The target was a STAS domain-containing protein from Azospirillum.

Target sequence: MRPTPSHSTVSLHPFATAQGGYGLRAVLSGRVDHAALPGLTPLLRRVAEARAVTLCVDLGRVEFLDSCGIGILLALRNAVLDHGGAIAFENHPPRIRRVLERSRIVALTDSPRIIDGGLALPAAA

Starting minibinder: PPPHYSEAEIDRILRPYLAEGEAKVRAVVEQPSGEGIRRALAESRPFFERYNAFLENLKIQEEADR

This is the structural model for those sequences.
């Protein structure tokens, strides 16, 4: 087995939400940068197909994040939200949290947590 | 001499990034394809490289201010 040094990998773990909807935990590993899009394609396809997904993005194994990676994660977040889903970013390593804080990206650091297959939903749900 | 960015300058520089960076990759994120990914990466590379350079300058500033 040979990991690709400059690409992200993703491990996907479906679950049913408390409301019976479609949930997905995405465990990202490695570098989330300009070369990450091919390795993230399985995640992106699942989100596009599901429409109203509840998505947990686990950042705990991410080793590097740059401006392109931030843009990809923001686009993913906004796509999920625009289609009526919910999203959380979890397990930020200290280095990754500092990159996001330096970049003024609150949306990727203070999101709700996934608890027992669900999120805290907006009151207007 | 290396720049030292004020909070107002950081906000001014980051505003185009926050407003435009997501848009540069949004179509591919919503409909991924091999050709689409290659095109998006090639077209967006100079944009993101500028902000990577800025983020590195901010990291240097943080370390110097420590």
């Amino acid at each position: 087995m040979r990991p690709t040094p400059s690409h992200s990998t993703v491990s996907l773990h479906p679950f049913a939400t408390a409301q019976g909807g479609y949930g997905l935990r995405a465990v990202l590993s490695g570098r989330v940068d300009h070369a990450a899009l091919p390795g993230l394609t399985p995640l992106l396809r699942r989100v596009a197909e599901a429409r109203a997904v509840t998505l947990c993005v686990d950042l705990g194994r991410v080793e590097f994040l740059d401006s392109c990676g931030i843009g990809i994660l923001l686009a993913l977040r906004n796509a999920v939200l625009d289609h009526g889903g919910a999203i959380a970013f979890e397990n930020h390593p200290p280095r990754i949290r500092r990159v996001l804080e330096r970049s003024r990206i609150v949306a990727l650091t203070d999101s709700p947590r996934i608890i027992d297959g669900g999120l805290a939903l907006p009151a207007a749900a | 001499p290396p720049p030292h960015y004020s909070e107002a300058e950081i906000d001014r520089i980051l505003r185009p990034y926050l407003a435009e960076g997501e848009a540069k990759v949004r179509a591919v994120v919503e409909q991924p394809s091999g050709e689409g990914i290659r095109r998006a990466l090639a077209e967006s590379r100079p944009f993101f490289e500028r902000y990577n350079a800025f983020l590195e300058n901010l990291k240097i500033q943080e370390e110097a201010d420590r």

All structures and binding outcomes here were computed, and none was checked by experiment.

The first trial put leucine in place of binder Asn52, and predicted binding fell sharply. From the second helix, the asparagine had hydrogen-bonded to target Asp66 and Ser67, including the serine's backbone. The mutant could not be placed reliably, probably because a hydrocarbon side chain cannot make those bonds.

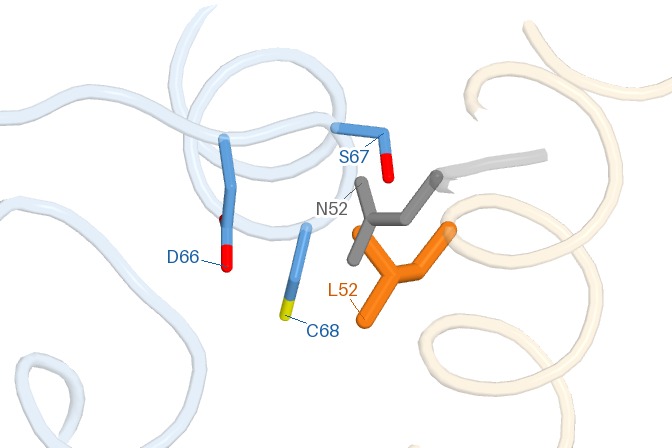
Leucine in place of Asn52 near target Asp66, Ser67 and Cys68, with the old side chain gray, the new one orange and target residues blue. In every panel, a dashed line is a polar contact in that particular model; some don't hold up in repeat predictions, and the text doesn't count them.

With glutamate in place of binder Phe48, the computed call was much weaker binding. One turn from Asn52, the phenylalanine had rested against target Ser67 and Cys68, with a backbone hydrogen bond to Ser67. No dependable complex emerged, suggesting that a charged group was a poor substitute for the ring.

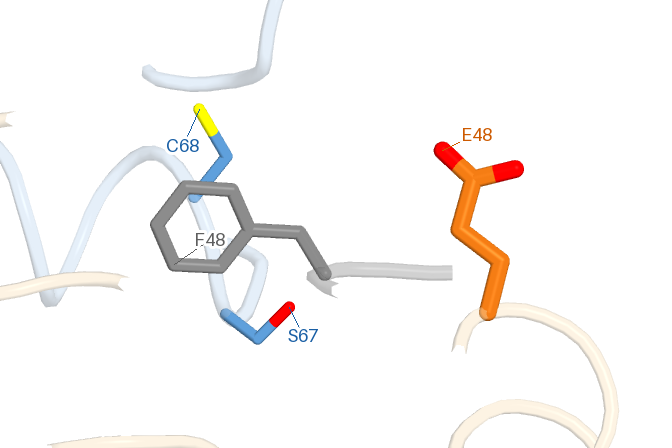
Glutamate in place of Phe48, overlaid on the earlier pose, with target Ser67 and Cys68.

Per the model, tyrosine in place of binder Asp11 probably lowered affinity a great deal. The aspartate, in the first helix, had only grazed target Arg104. Losing so marginal a contact did not explain why the mutant's position became uncertain.

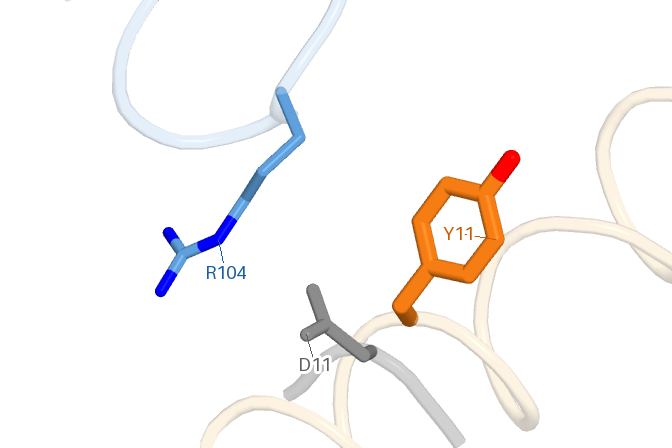
Tyrosine in place of Asp11, with target Arg104.

When isoleucine was introduced in place of binder Val25, predicted binding weakened. Valine had touched target Ile72, and the larger side chain also reached Gly71 and Ala75. Binder Leu18 and Phe48 gained contacts too, but Leu14 lost target Ser103 and Arg104, and Tyr17 lost its hydrogen bond to the target's Ser67 backbone. The added bulk may have disturbed the seating of the first helix.

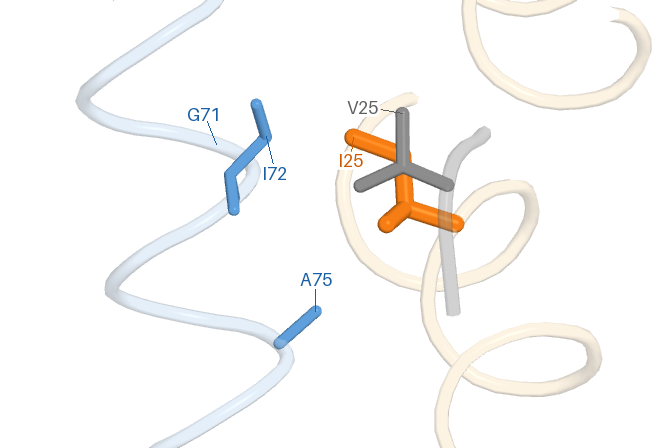
Isoleucine in place of Val25, with target Gly71, Ile72 and Ala75.

Given isoleucine in place of Tyr17, the binder was expected to hold the target far less strongly. The tyrosine had lain against target Ser67 and Ile70 and hydrogen-bonded to the backbone at Ser67 and Gly71. Isoleucine has neither its reach nor its hydroxyl, which may be why no convincing arrangement appeared.

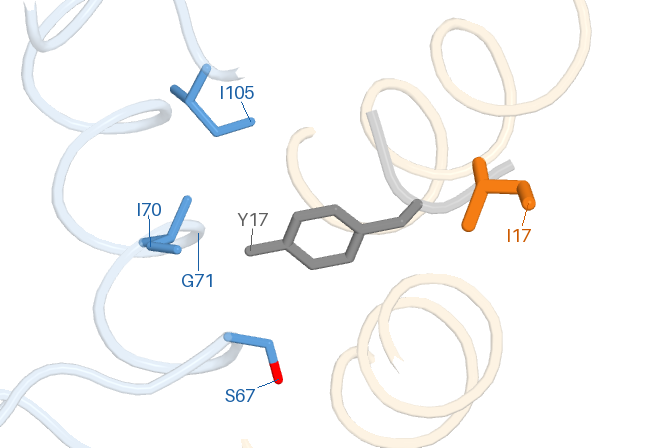
Isoleucine in place of Tyr17, with target Ser67, Ile70, Gly71 and Ile105.

For alanine in place of binder Phe48, the prediction was a large loss of binding. A methyl group could cover little of target Ser67 and Cys68, and the model found no settled pose. Alanine keeps the backbone's hydrogen-bonding groups, so the missing ring was the likely cause.

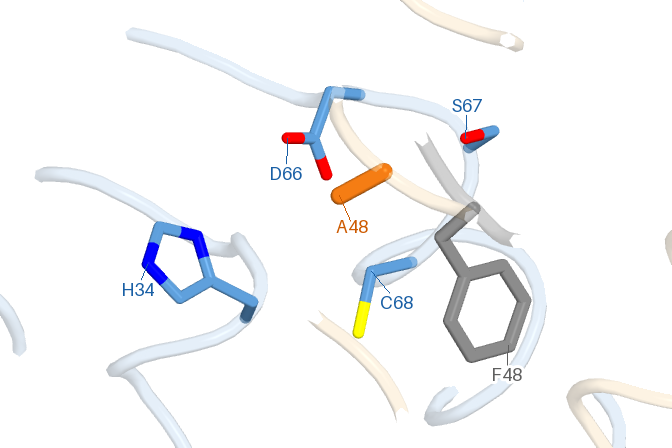
Alanine in place of Phe48, with target His34, Asp66, Ser67 and Cys68.

Valine in place of binder Leu18 cut modelled affinity steeply. The leucine had made a hydrophobic contact with target Ile105, whereas the mutant had no trustworthy placement. Valine is shorter and branches next to the backbone, so it may have fallen short of the target or suited the helix less well.

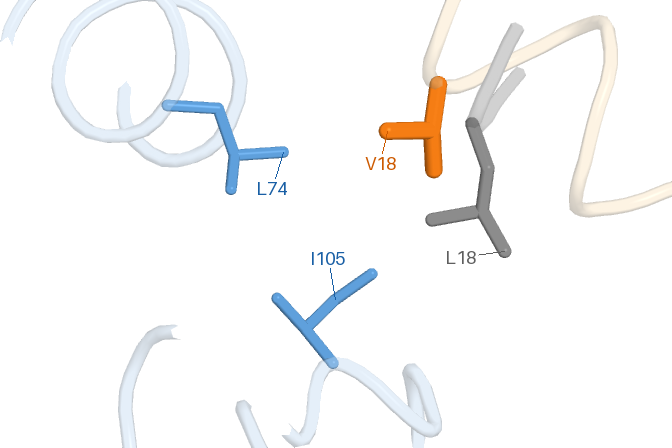
Valine in place of Leu18, with target Leu74 and Ile105.

When phenylalanine went in place of binder Arg26, computed binding was greatly weakened. The arginine had stretched along target Ala75, Asn78 and Ala79 and formed a salt bridge with Asp82. The complex became doubtful, plausibly because a rigid, neutral ring could not reproduce that flexible reach and charge pairing.

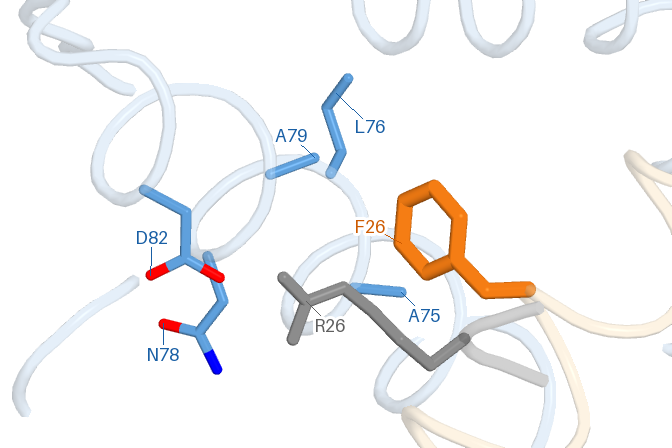
Phenylalanine in place of Arg26, with target Ala75, Leu76, Asn78, Ala79 and Asp82.

With aspartate in place of Glu22, the binder was predicted to bind much less strongly. The glutamate had leaned against target Leu74 and Ala75, and its replacement yielded no reliable pose. Since the charge was unchanged, the shorter side chain or aspartate's poorer helix propensity seemed responsible.

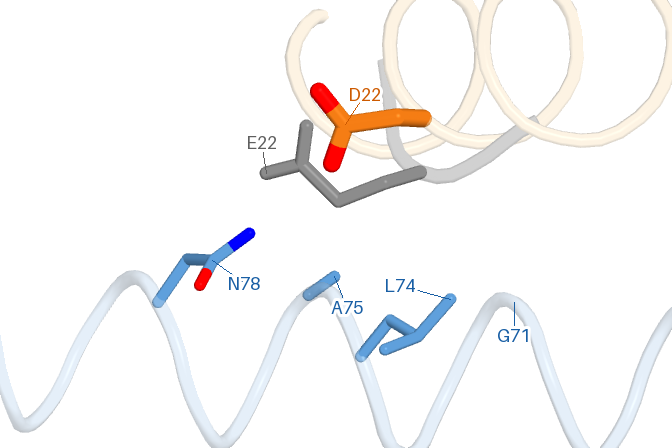
Aspartate in place of Glu22, overlaid on the earlier pose, with target Gly71, Leu74, Ala75 and Asn78.

The computed verdict on leucine in place of binder Phe48 was far weaker binding. Even this sizeable hydrophobic residue left the docking unresolved. Together with glutamate and alanine, it suggested that target Ser67 and Cys68 favored the broad, flat face of an aromatic ring.

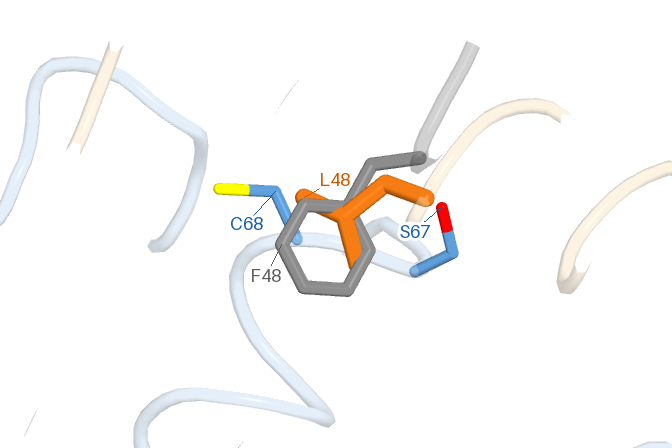
Leucine in place of Phe48, with target Ser67 and Cys68.

According to the model, tryptophan in place of binder Asp11 probably boosted affinity greatly, and this mutant became the working design. Tryptophan settled against target Arg104, which aspartate had only brushed. Binder Leu18 picked up target Leu74, and Val25 picked up Gly71. However, binder Glu7 lost its salt bridge to Arg104, Leu14 lost its contacts with Ser103 and Arg104, and Glu30 came near the like-charged target Asp82. Aromatic rings often pair well with arginine, but tyrosine had fared badly here, so that alone could not explain the gain.

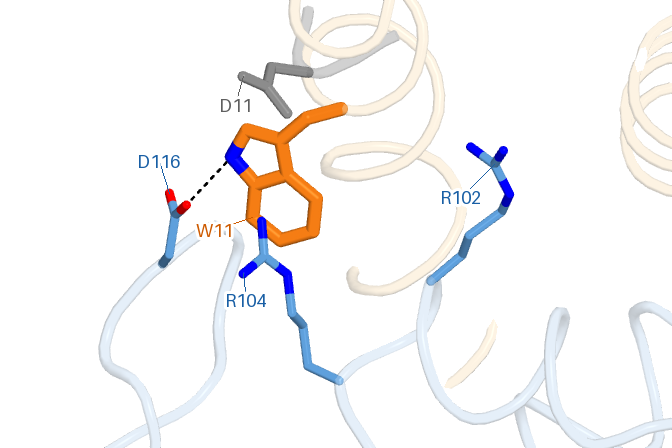
Tryptophan in place of Asp11, with target Arg102, Arg104 and Asp116.

When the working design received isoleucine in place of Glu22, predicted binding dropped heavily. In this design the glutamate hydrogen-bonded to target Asn78 as well as touching Leu74 and Ala75. The mutant's pose was uncertain. Considering aspartate too, the position seemed to need both length and a polar tip.

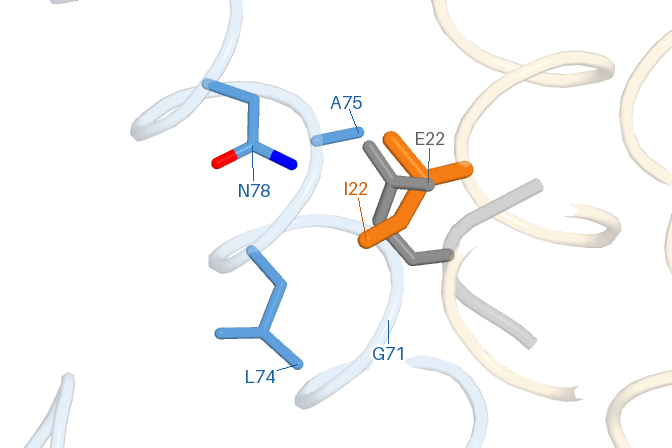
Isoleucine in place of Glu22, with target Gly71, Leu74, Ala75 and Asn78.

Carrying asparagine in place of Arg26, the binder was expected to bind far more weakly. The arginine had still lain along target Ala75 and Asn78 and paired with Asp82, while the mutant found no credible position. Like phenylalanine, asparagine lacks the length and positive charge that this site apparently favored.

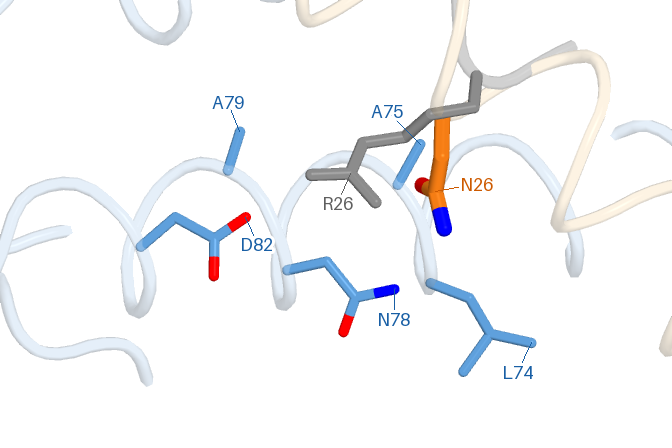
Asparagine in place of Arg26, with target Leu74, Ala75, Asn78, Ala79 and Asp82.

Threonine in place of binder Leu18 drew a prediction of much weaker binding. In the working design, leucine touched target Leu74 and Ser103; with threonine, no well-defined complex formed. Threonine shares valine's short, branched shape, reinforcing the inference that leucine's reach or helical fit mattered.

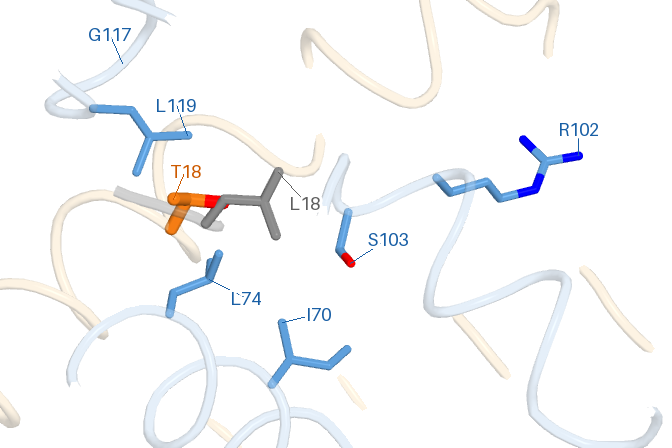
Threonine in place of Leu18, overlaid on the earlier pose, with target Ile70, Leu74, Arg102, Ser103, Gly117 and Leu119.

In the model, glycine in place of binder Glu62 lowered affinity severely. Near the end of the second helix, the glutamate had formed salt bridges with target Arg98 and Arg102. Glycine kept no consistent contact, and the binder shifted. The lost charge pairing was a likely cause, though glycine may also have loosened the helix.

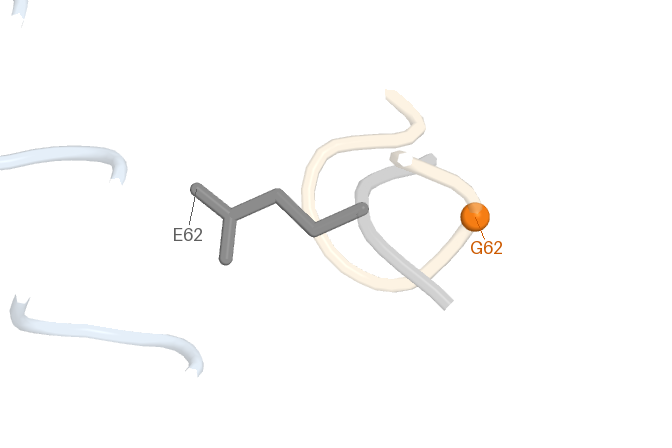
Glycine in place of Glu62, with the old binder overlaid on the new pose and no target residue near enough to draw.

When glutamine was introduced in place of binder Trp11, predicted binding was essentially unchanged, and the working design kept tryptophan. Glutamine only skimmed target Arg102 and Arg104, so close ring contact with Arg104 appeared dispensable. The contacts did not reveal why these two residues outperformed both aspartate and tyrosine.

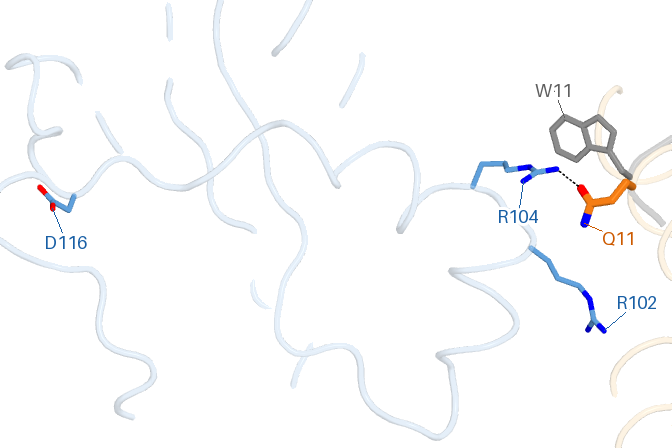
Glutamine in place of Trp11, with target Arg102, Arg104 and Asp116.

With glutamate in place of Ile37, the binder was predicted to bind more strongly, and the mutation joined Trp11 in the working design. From the second helix, isoleucine had touched target Leu37 and Pro38. Glutamate instead hydrogen-bonded to target Thr41 and formed a salt bridge with target Arg45. The pose shifted, restoring binder Glu7's salt bridge to Arg104, bringing Ile10 against Arg104 and Leu14 against Ser103, and moving Glu30 away from Asp82. Binder Val29 lost target Ala75, and Pro32 lost Thr41. Both the new polar pairing and the reseating may have helped.

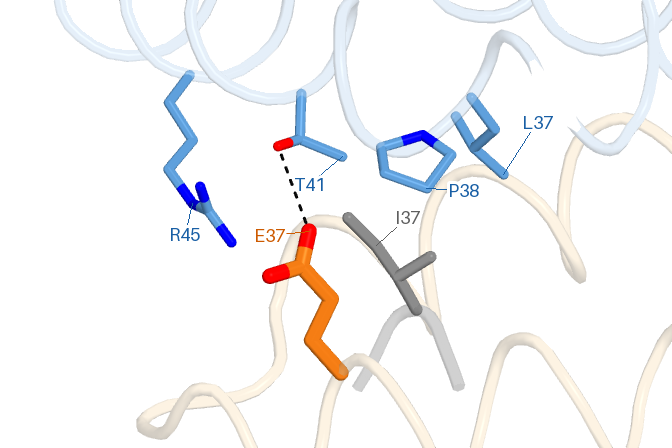
Glutamate in place of Ile37, with target Leu37, Pro38, Thr41 and Arg45.

For alanine in place of binder Val29, the computed call was about the same binding, so valine stayed. Alanine gave up packing against target Arg45 but kept the backbone hydrogen bond to it and the contacts with Thr41 and Leu44. Binder Glu37 also nestled against Thr41. A small side chain apparently sufficed here.

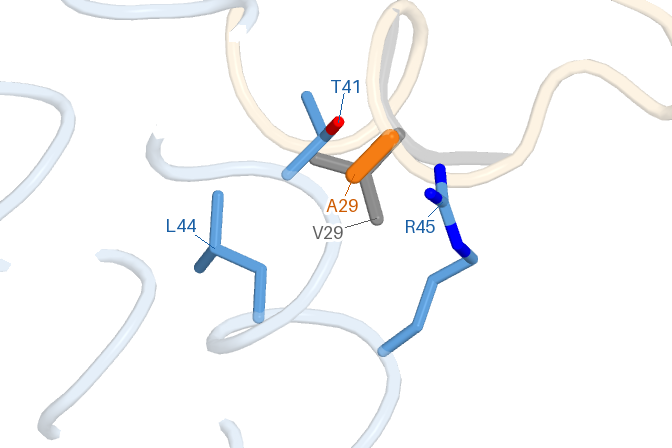
Alanine in place of Val29, with target Thr41, Leu44 and Arg45.

The best design overall carried tryptophan in place of Asp11 and glutamate in place of Ile37. Its predicted binding was far better than the starting binder's, and its interface was modelled with confidence.

Final sequence: PPPHYSEAEIWRILRPYLAEGEAKVRAVVEQPSGEGERRALAESRPFFERYNAFLENLKIQEEADR

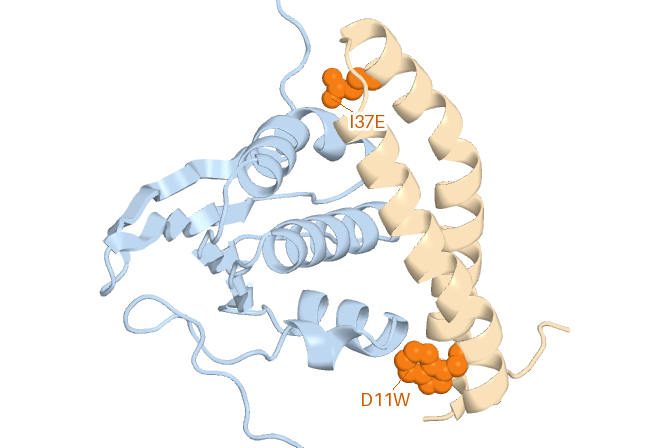
The final complex, with the target pale blue, the binder pale orange and the mutated side chains as orange spheres.

For this target, the predictions favored phenylalanine at binder position 48 over target Ser67 and Cys68, with Asn52 hydrogen-bonding to target Asp66 and Ser67. Along the first helix, they favored binder Leu18 against target Leu74 and Ile105, Glu22 reaching Asn78, and valine rather than isoleucine at position 25. Acidic side chains at binder positions 37 and 62 suited target Arg45 and Arg102, respectively. Tryptophan or glutamine served at position 11, and valine or alanine at 29. Binder Tyr17 and Arg26 were not among the final contacts, but replacing either had been costly earlier.

The predictions argued against shortening binder residues 18, 22, 26 or 62, removing the ring at 17 or 48, placing tyrosine at 11, and swapping the polar side chains at 22, 26 or 52 for hydrophobic ones.